# Nanobody designs against the transcriptional repressor PagR

Target, bacterial PagR: MMEDEGSTTRGDDTTRESPLPELDLVPMGTLCRAAECLKVMAHPQRLQIVDILMESQARQTEMTVNQIARLCGLPPHQACEHLRLLKGYNLLDSERRGRTVIYRIVDPRLPGLLTCIRRCCDIRNPQTS

Starting nanobody, numbered sequentially along the chain: QVQLVESGGGSVQAGGSLRLSCAASGVTDAILNMGWFRQAPGKQREFVAAIYSGAIVPYYADSVKGRFTITRDNAKNTMYLQMDSLKPEDTAVYYCNALVIYSKGTLERYWGQGTQVTVSS

The two are predicted to dock like this:
């Protein structure tokens, strides 16, 4: 029977509003970082680049910027711009290998996102007309 | 430290089946992917299969699609390779590996010691 007055009454009018429910909300800082990741990934060519890197990284085959550009159907400078952007958001990292640069996925959230995208295509319609 | 231990190798006749296991210890939720490679005598190590954490669709080498199935038990940090319809060409030492991501892009890849699979005609 000790200190059971956990409720605090405040305000100038007791009938204004009910107290909000106690919810276990995601911290706003976490939401900001997630939103930045989603915003960066909301581009079909960047999604394709990440999809390529997921497979090459799983197979342990290293891809040059030129190879990535060829697979995406992009000029090399555009692929490079996308790769630098993805690196700038810490989704990828890079390593210099002589005159070339190799990119790798370093964000553990990306595989789950790409799996969701692949399932969306499979579930929706493997055959689009 | 991360350690990978394979098991389940052995000898089998063509058309038979084997199931490999790879148990990872010393690992947190930082595994990015796990997979299998194999190396036959006199050949380079080649990719067999891999699966990312949080993914349901694995990757397979063309030579094993439809015959091999990779699965992962995240609760046990254990990966399995079910090998069906085995051929003599599947004879090799099979190595599991894990790619572990540490803070902000430090990546380390770990390999098991390998397990022998022998398929006789």
């Amino acid at each position: 029977m000790m200190e059971d007055e956990g409720s605090t009454t405040r305000g100038d009018d007791t009938t204004r509003e009910s107290p909000l429910p106690e919810l276990d909300l995601v911290p706003m800082g976490t939401l900001c970082r997630a939103a930045e990741c989603l915003k960066v990934m909301a581009h079909p060519q960047r999604l394709q680049i990440v999809d390529i890197l997921m497979e090459s990284q799983a197979r342990q085959t290293e891809m040059t910027v030129n190879q990535i550009a060829r697979l995406c159907g992009l000029p090399p400078h555009q692929a490079c711009e996308h790769l630098r952007l993805l690196k700038g958001y810490n989704l990828l990292d890079s390593e210099r290998r002589g005159r070339t640069v190799i990119y790798r996925i370093v964000d553990p959230r990306l595989p789950g996102l790409l799996t969701c995208i692949r399932r969306c295509c499979d579930i929706r319609n493997p055959q689009t007309s | 430290q991360v350690q990978l231990v394979e098991s389940g190798g052995g000898s089998v006749q063509a058309g038979g089946s084997l199931r490999l296991s790879c148990a990872a210890s010393g690992v947190t939720d930082a595994i990015l992917n796990m997979g299998w490679f194999r190396q036959a005598p006199g050949k380079q190590r080649e990719f067999v299969a891999a699966i990312y954490s949080g993914a349901i669709v694995p990757y397979y080498a063309d030579s094993v699609k439809g015959r091999f199935t990779i699965t992962r038990d995240n609760a046990k940090n254990t990966m399995y390779l079910q090998m069906d319809s085995l051929k003599p060409e599947d004879t090799a030492v099979y190595y599991c590996n894990a790619l572990v991501i540490y803070s902000k892009g430090t990546l380390e890849r770990y390999w098991g010691q390998g397990t022998q699979v022998t398929v006789s005609s």

All structures and binding outcomes here were predicted by computer, not measured.

## Design 1: A50G/L99K

Binder Ala50 (CDR2) lay against target Ala58, and binder Leu99 (CDR3) against Gln57 of the same target helix. The edited design ranked far worse and could not be placed reliably on PagR. Losing the alanine methyl may have left a gap, or lysine may have brought a charge into a sheltered spot.

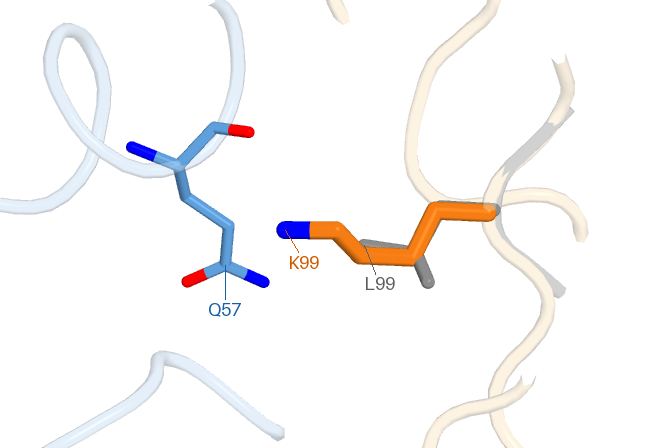
L99K superimposed on the parent's pose, with the old side chain gray, the new one orange and target Gln57 blue. In every panel, a dashed line is a polar contact in that particular model; the text follows the consensus of the predictions, so the two can differ.

## Design 2: G54S/I56N/G105S/R109Y

In CDR2, Gly54 grazed target Gly112 and Ile56 rested on target Thr115. In CDR3, Gly105 brushed target Asp93 and Val106, while Arg109 hydrogen-bonded to the target's Gln57 backbone and lay against its Gln60. The edits were predicted to be deleterious, and the binding mode became uncertain. Tyrosine may have been a poor substitute for the flexible arginine, but no edit was isolated.

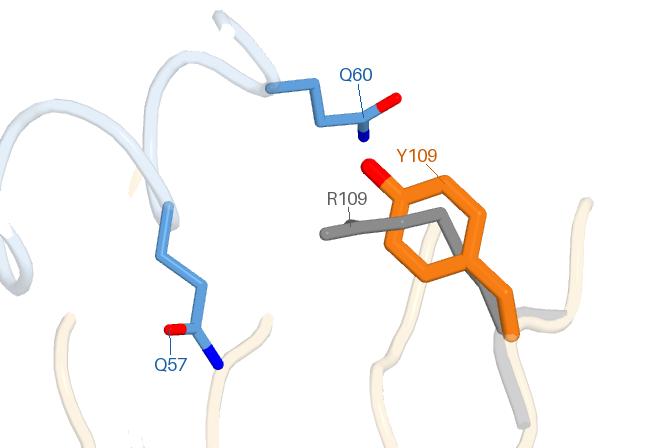
R109Y superimposed on the parent's pose, with target Gln57 and Gln60.

## Design 3: A55G/I56G/I101V/R109N

Binder Ala55 and Ile56 both met target Thr115. Ile101 (CDR3) rested on target Val106, and binder Arg109 reached target Gln57 and Gln60. The predicted loss was large, with no dependable pose. Every edit shortened a side chain, so contact may have been withdrawn from too many places at once.

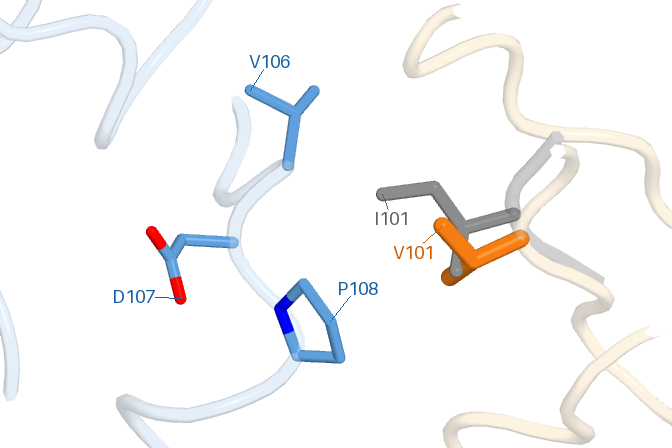
I101V superimposed on the parent's pose, with target Val106, Asp107 and Pro108.

## Design 4: A30T/G105R

Ala30 (CDR1) had no lasting contact with PagR, and binder Gly105 only skimmed target Asp93 and Val106. The modelled interaction got stronger, and this became the parent sequence. Arg105 lay along target Val106, hydrogen-bonded to its backbone and formed a salt bridge with target Asp107. Thr30 merely grazed target Pro108. A long, positive side chain reaching this acidic loop residue was the likelier cause, though the edits were not separated.

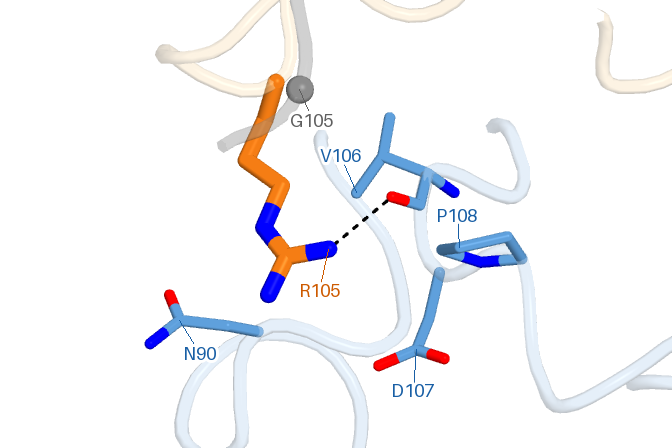
G105R with target Asn90, Val106, Asp107 and Pro108.

## Design 5: Y59W/L107V

Binder Tyr59 (CDR2) covered target Met54, Glu55 and Ala58, and Leu107 (CDR3) leaned on target Arg104 and Val106. This pair ranked worse. Trp59 met target Glu55 and Arg118 but left Met54 and Ala58, while Val107 kept only target Val106. Thr30 settled against target Pro108, which apparently did not offset the reduced packing.

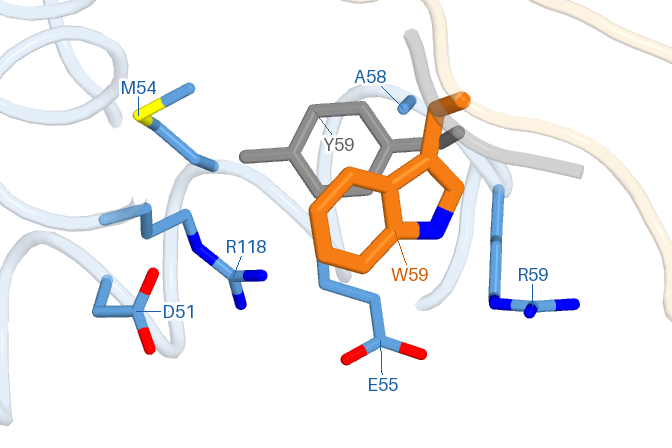
Y59W with target Met54, Glu55, Ala58 and Arg118 among the surrounding residues.

## Design 6: L32E/Y52F/S53K/A55Y

Leu32 (CDR1) sat on target Pro111. Tyr52 (CDR2) contacted target Met54, Ala58 and Pro111 and hydrogen-bonded to the Met54 backbone. Binder Ser53 and Ala55 lightly touched Pro111, with Ala55 also near target Thr115. The modelled interaction got much weaker, and no trustworthy complex emerged. The edits removed the tyrosine hydroxyl and put charge and bulk around a nonpolar proline, any of which could have been costly.

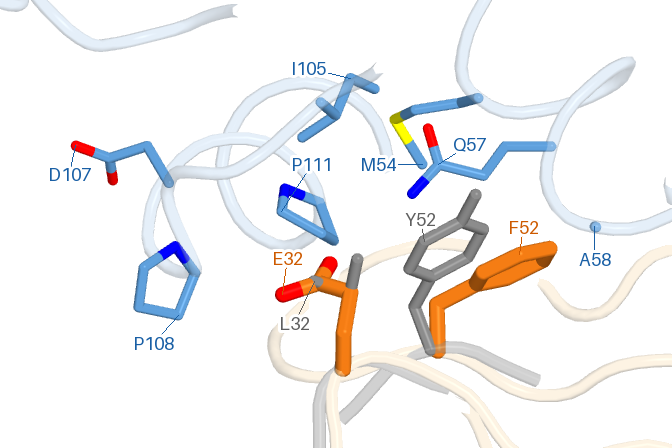
Y52F and L32E superimposed on the parent's pose, with target residues including Met54, Ala58 and Pro111.

## Design 7: A55G/L99Q

Binder Ala55 skimmed target Pro111 and Thr115, and binder Leu99 lay against target Gln57. The result was a predicted gain, and both edits were carried forward. Gln99 hydrogen-bonded to Gln57, while Gly55 made only light contacts, now including target Gly112. A neutral amide probably suited the target's glutamine better than leucine or the lysine of design 1, although glycine may also have relaxed CDR2.

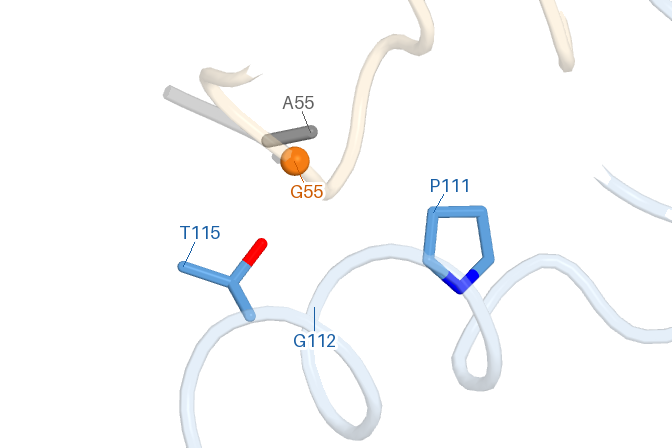
A55G with target Pro111, Gly112 and Thr115.

## Design 8: L32R/Y52F

Binder Leu32 still rested on target Pro111, and Tyr52 still bridged target Met54, Ala58 and Pro111, bonding to the Met54 backbone. These edits were predicted to be strongly deleterious and left the pose unresolved. As in design 6, a charge at position 32 accompanied loss of the hydroxyl at 52, so either or both could have been responsible.

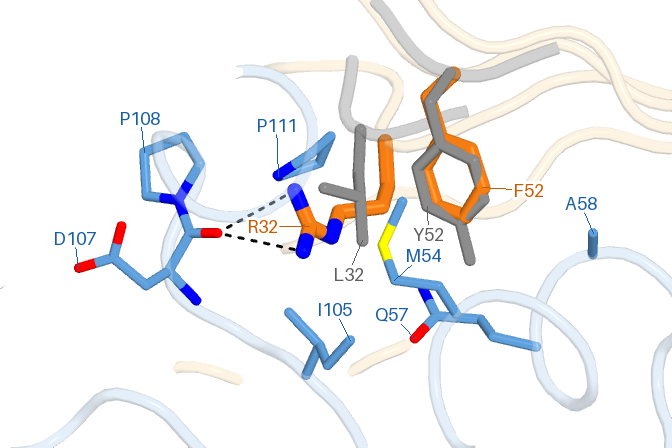
Y52F and L32R with target residues including Met54, Ala58 and Pro111.

## Design 9: I56L/Y59S/N97M/L107Y

Binder Ile56 brushed target Thr115 and Arg119. Tyr59 lay on target Glu55 and Ala58 and hydrogen-bonded to target Arg118. Asn97 (CDR3) hydrogen-bonded to target Gln60, and Leu107 met target Arg104 and Val106. The design ranked far worse, without a reliable placement. Plausibly, serine was too small to replace the ring and methionine could not replace the amide's bond.

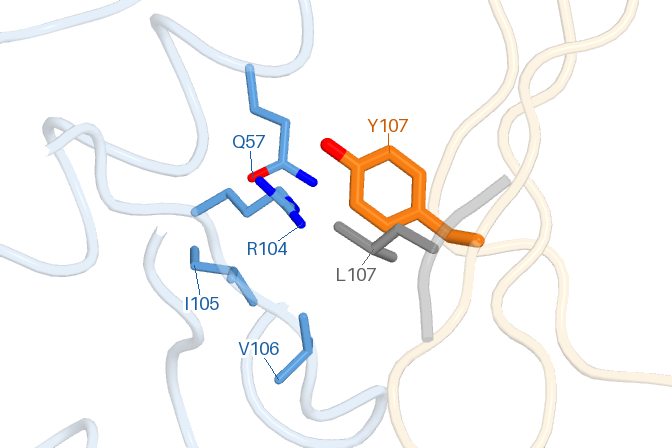
L107Y with target Gln57, Arg104, Ile105 and Val106.

## Design 10: G54S/L107F

Binder Gly54 lay lightly against target Pro111 and Gly112, and Leu107 against target Arg104 and Val106. The modelled interaction got weaker. Ser54 hydrogen-bonded to the target backbone at Pro108 and Gly112, but Phe107 kept only Arg104. Target Pro108 gained contact with binder Leu32 and lost it with Ile101. Looser CDR3 packing may have outweighed the new bonds.

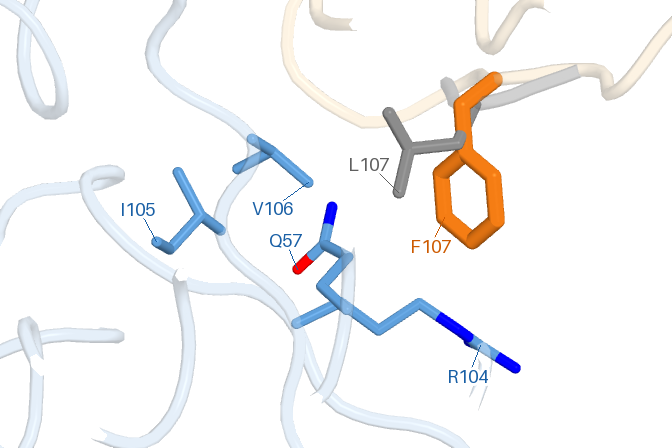
L107F with target Gln57, Arg104, Ile105 and Val106.

## Design 11: G55N/Y59K

Binder Gly55 skimmed target Pro111, Gly112 and Thr115. Tyr59 covered target Glu55 and Ala58 and bonded to target Arg118. A predicted loss followed. Lys59 formed a salt bridge with Glu55 and touched target Met54, but gave up Ala58 and Arg118, while Asn55 only brushed Thr115. Binder Phe37 gained contact with target Arg59, and Asn97 lost its bond to target Gln60. The charge pair seemingly did not repay these losses.

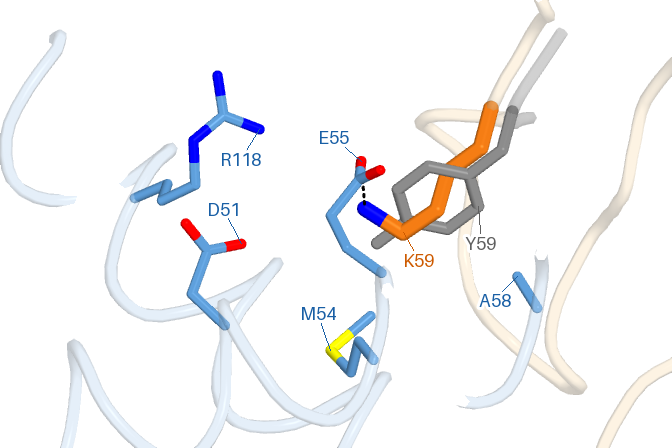
Y59K with target Asp51, Met54, Glu55, Ala58 and Arg118.

## Design 12: G54V/V57S/K104D/R109Q

In CDR2, Gly54 grazed target Pro111 and Gly112, and Val57 grazed target Arg118. In CDR3, Lys104 had no persistent partner, and Arg109 now only leaned on target Gln60. The combination ranked better and became the parent sequence.

Gln109 hydrogen-bonded to Gln60, while the other new side chains made no stable contact. Binder Gln99 added a bond to the target's Gln57 backbone, the Gly55 backbone bonded to target Arg119, and Ile56 met target Pro111. Leu107 lost target Val106. The amide pairing may have helped, as may the reduced positive charge facing an arginine-rich surface.

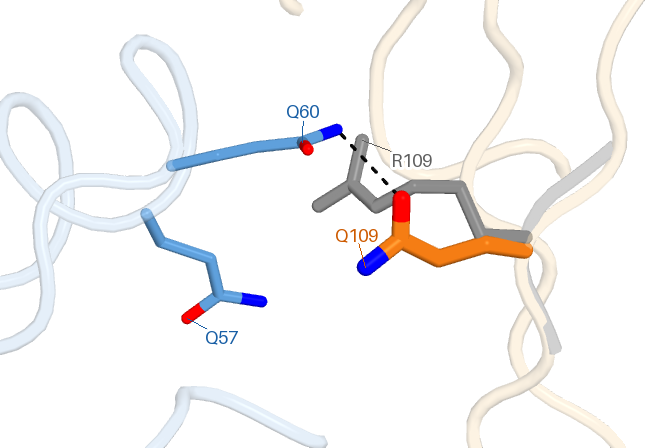
R109Q with target Gln57 and Gln60.

## Design 13: Y52G/R105Y

Binder Tyr52 spanned target Met54, Ala58 and Pro111 and bonded to the Met54 backbone. Arg105 lay on target Val106, bonded to the target backbone there and at Asn90, and paired with target Asp107, despite the like charge of target Arg109 nearby. The predicted loss was severe, and the pose was no longer well defined. Removing a central ring and a salt bridge together probably stripped out important anchors.

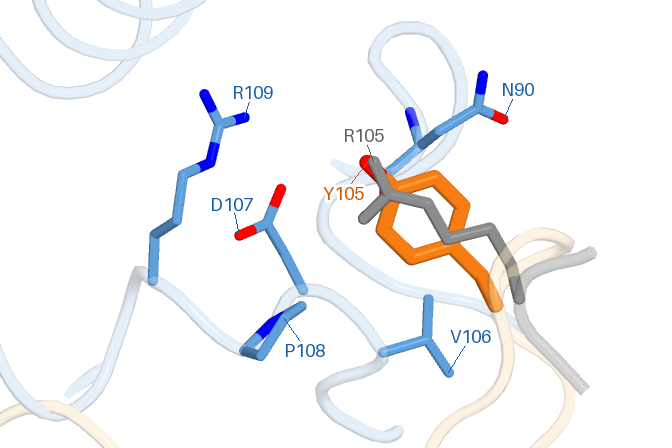
R105Y superimposed on the parent's pose, with target Asn90, Val106, Asp107, Pro108 and Arg109.

## Design 14: Y59W/L107W

Binder Tyr59 covered target Met54, Glu55 and Ala58 and bonded to target Arg118, while Leu107 met target Arg104. The edits were predicted to be neutral and were not kept. Trp59 retained Met54 and Glu55 and moved its hydrogen bond to Glu55. Trp107 stayed on Arg104, and Ile101 lost target Pro108. This hinted that L107V caused the loss in design 5, though the parent sequences differed.

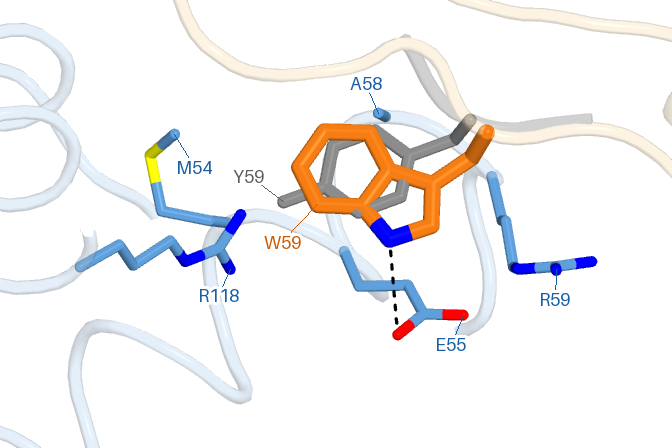
Y59W with target Met54, Glu55, Ala58, Arg59 and Arg118.

## Design 15: S53V/I56G

Binder Ser53 had no regular contact, and Ile56 rested on target Pro111 and Thr115. The edits were predicted to be beneficial and were kept. Neither new residue held a contact, but binder Ser57 now hydrogen-bonded to Thr115, while Arg105 lost its bond to target Asn90. The contacts explained this poorly, though glycine may have let CDR2 reposition. Since A55G and I56G both proved acceptable, I101V or R109N became the likelier liability in design 3.

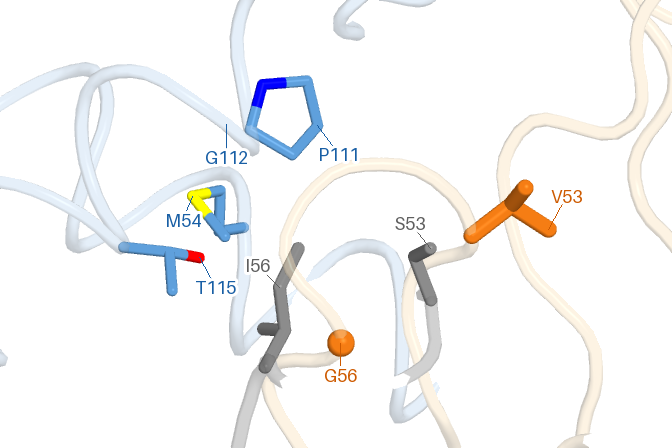
I56G and S53V with target Met54, Pro111, Gly112 and Thr115.

## What PagR wants from a binder

Design 15 was the best overall, ranking far better than the start with a confidently predicted interface. It carried A30T/S53V/G54V/A55G/I56G/V57S/L99Q/K104D/G105R/R109Q.

Final sequence: QVQLVESGGGSVQAGGSLRLSCAASGVTDTILNMGWFRQAPGKQREFVAAIYVVGGSPYYADSVKGRFTITRDNAKNTMYLQMDSLKPEDTAVYYCNAQVIYSDRTLEQYWGQGTQVTVSS

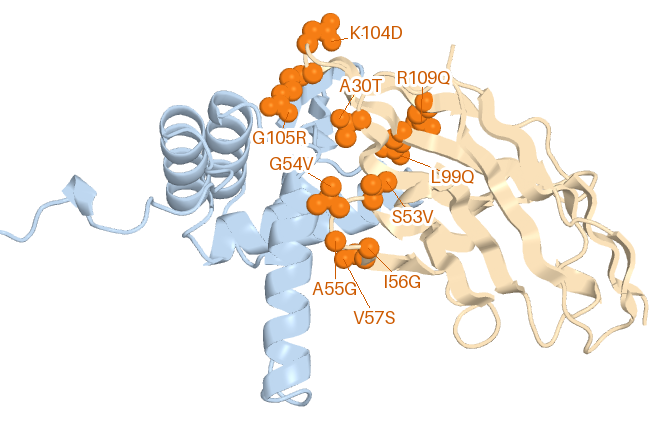
The final complex, with PagR pale blue, the nanobody pale orange and side chains differing from the start as orange spheres.

The predictions favored a nonpolar and aromatic core over target Met54, Ala58 and Pro111, supplied by binder Leu32, Phe47, Ala50, Tyr52 and Tyr59. Both tyrosines also hydrogen-bonded, and tryptophan appeared tolerable at 59. Target Gln57 and Gln60 suited neutral amides at binder positions 97, 99 and 109, with framework Phe37 and Trp111 against Gln60. The target's Val106–Pro108 loop suited binder Ile101 for packing and Arg105 for pairing with Asp107. Near target Thr115, the favored CDR2 had glycines at 55 and 56 and a hydrogen-bonding serine at 57.

The predictions argued against charge at binder positions 32 and 99, replacing Tyr52 or Arg105, and removing the ring at 59. All edits came in combinations, so these preferences remain inferences.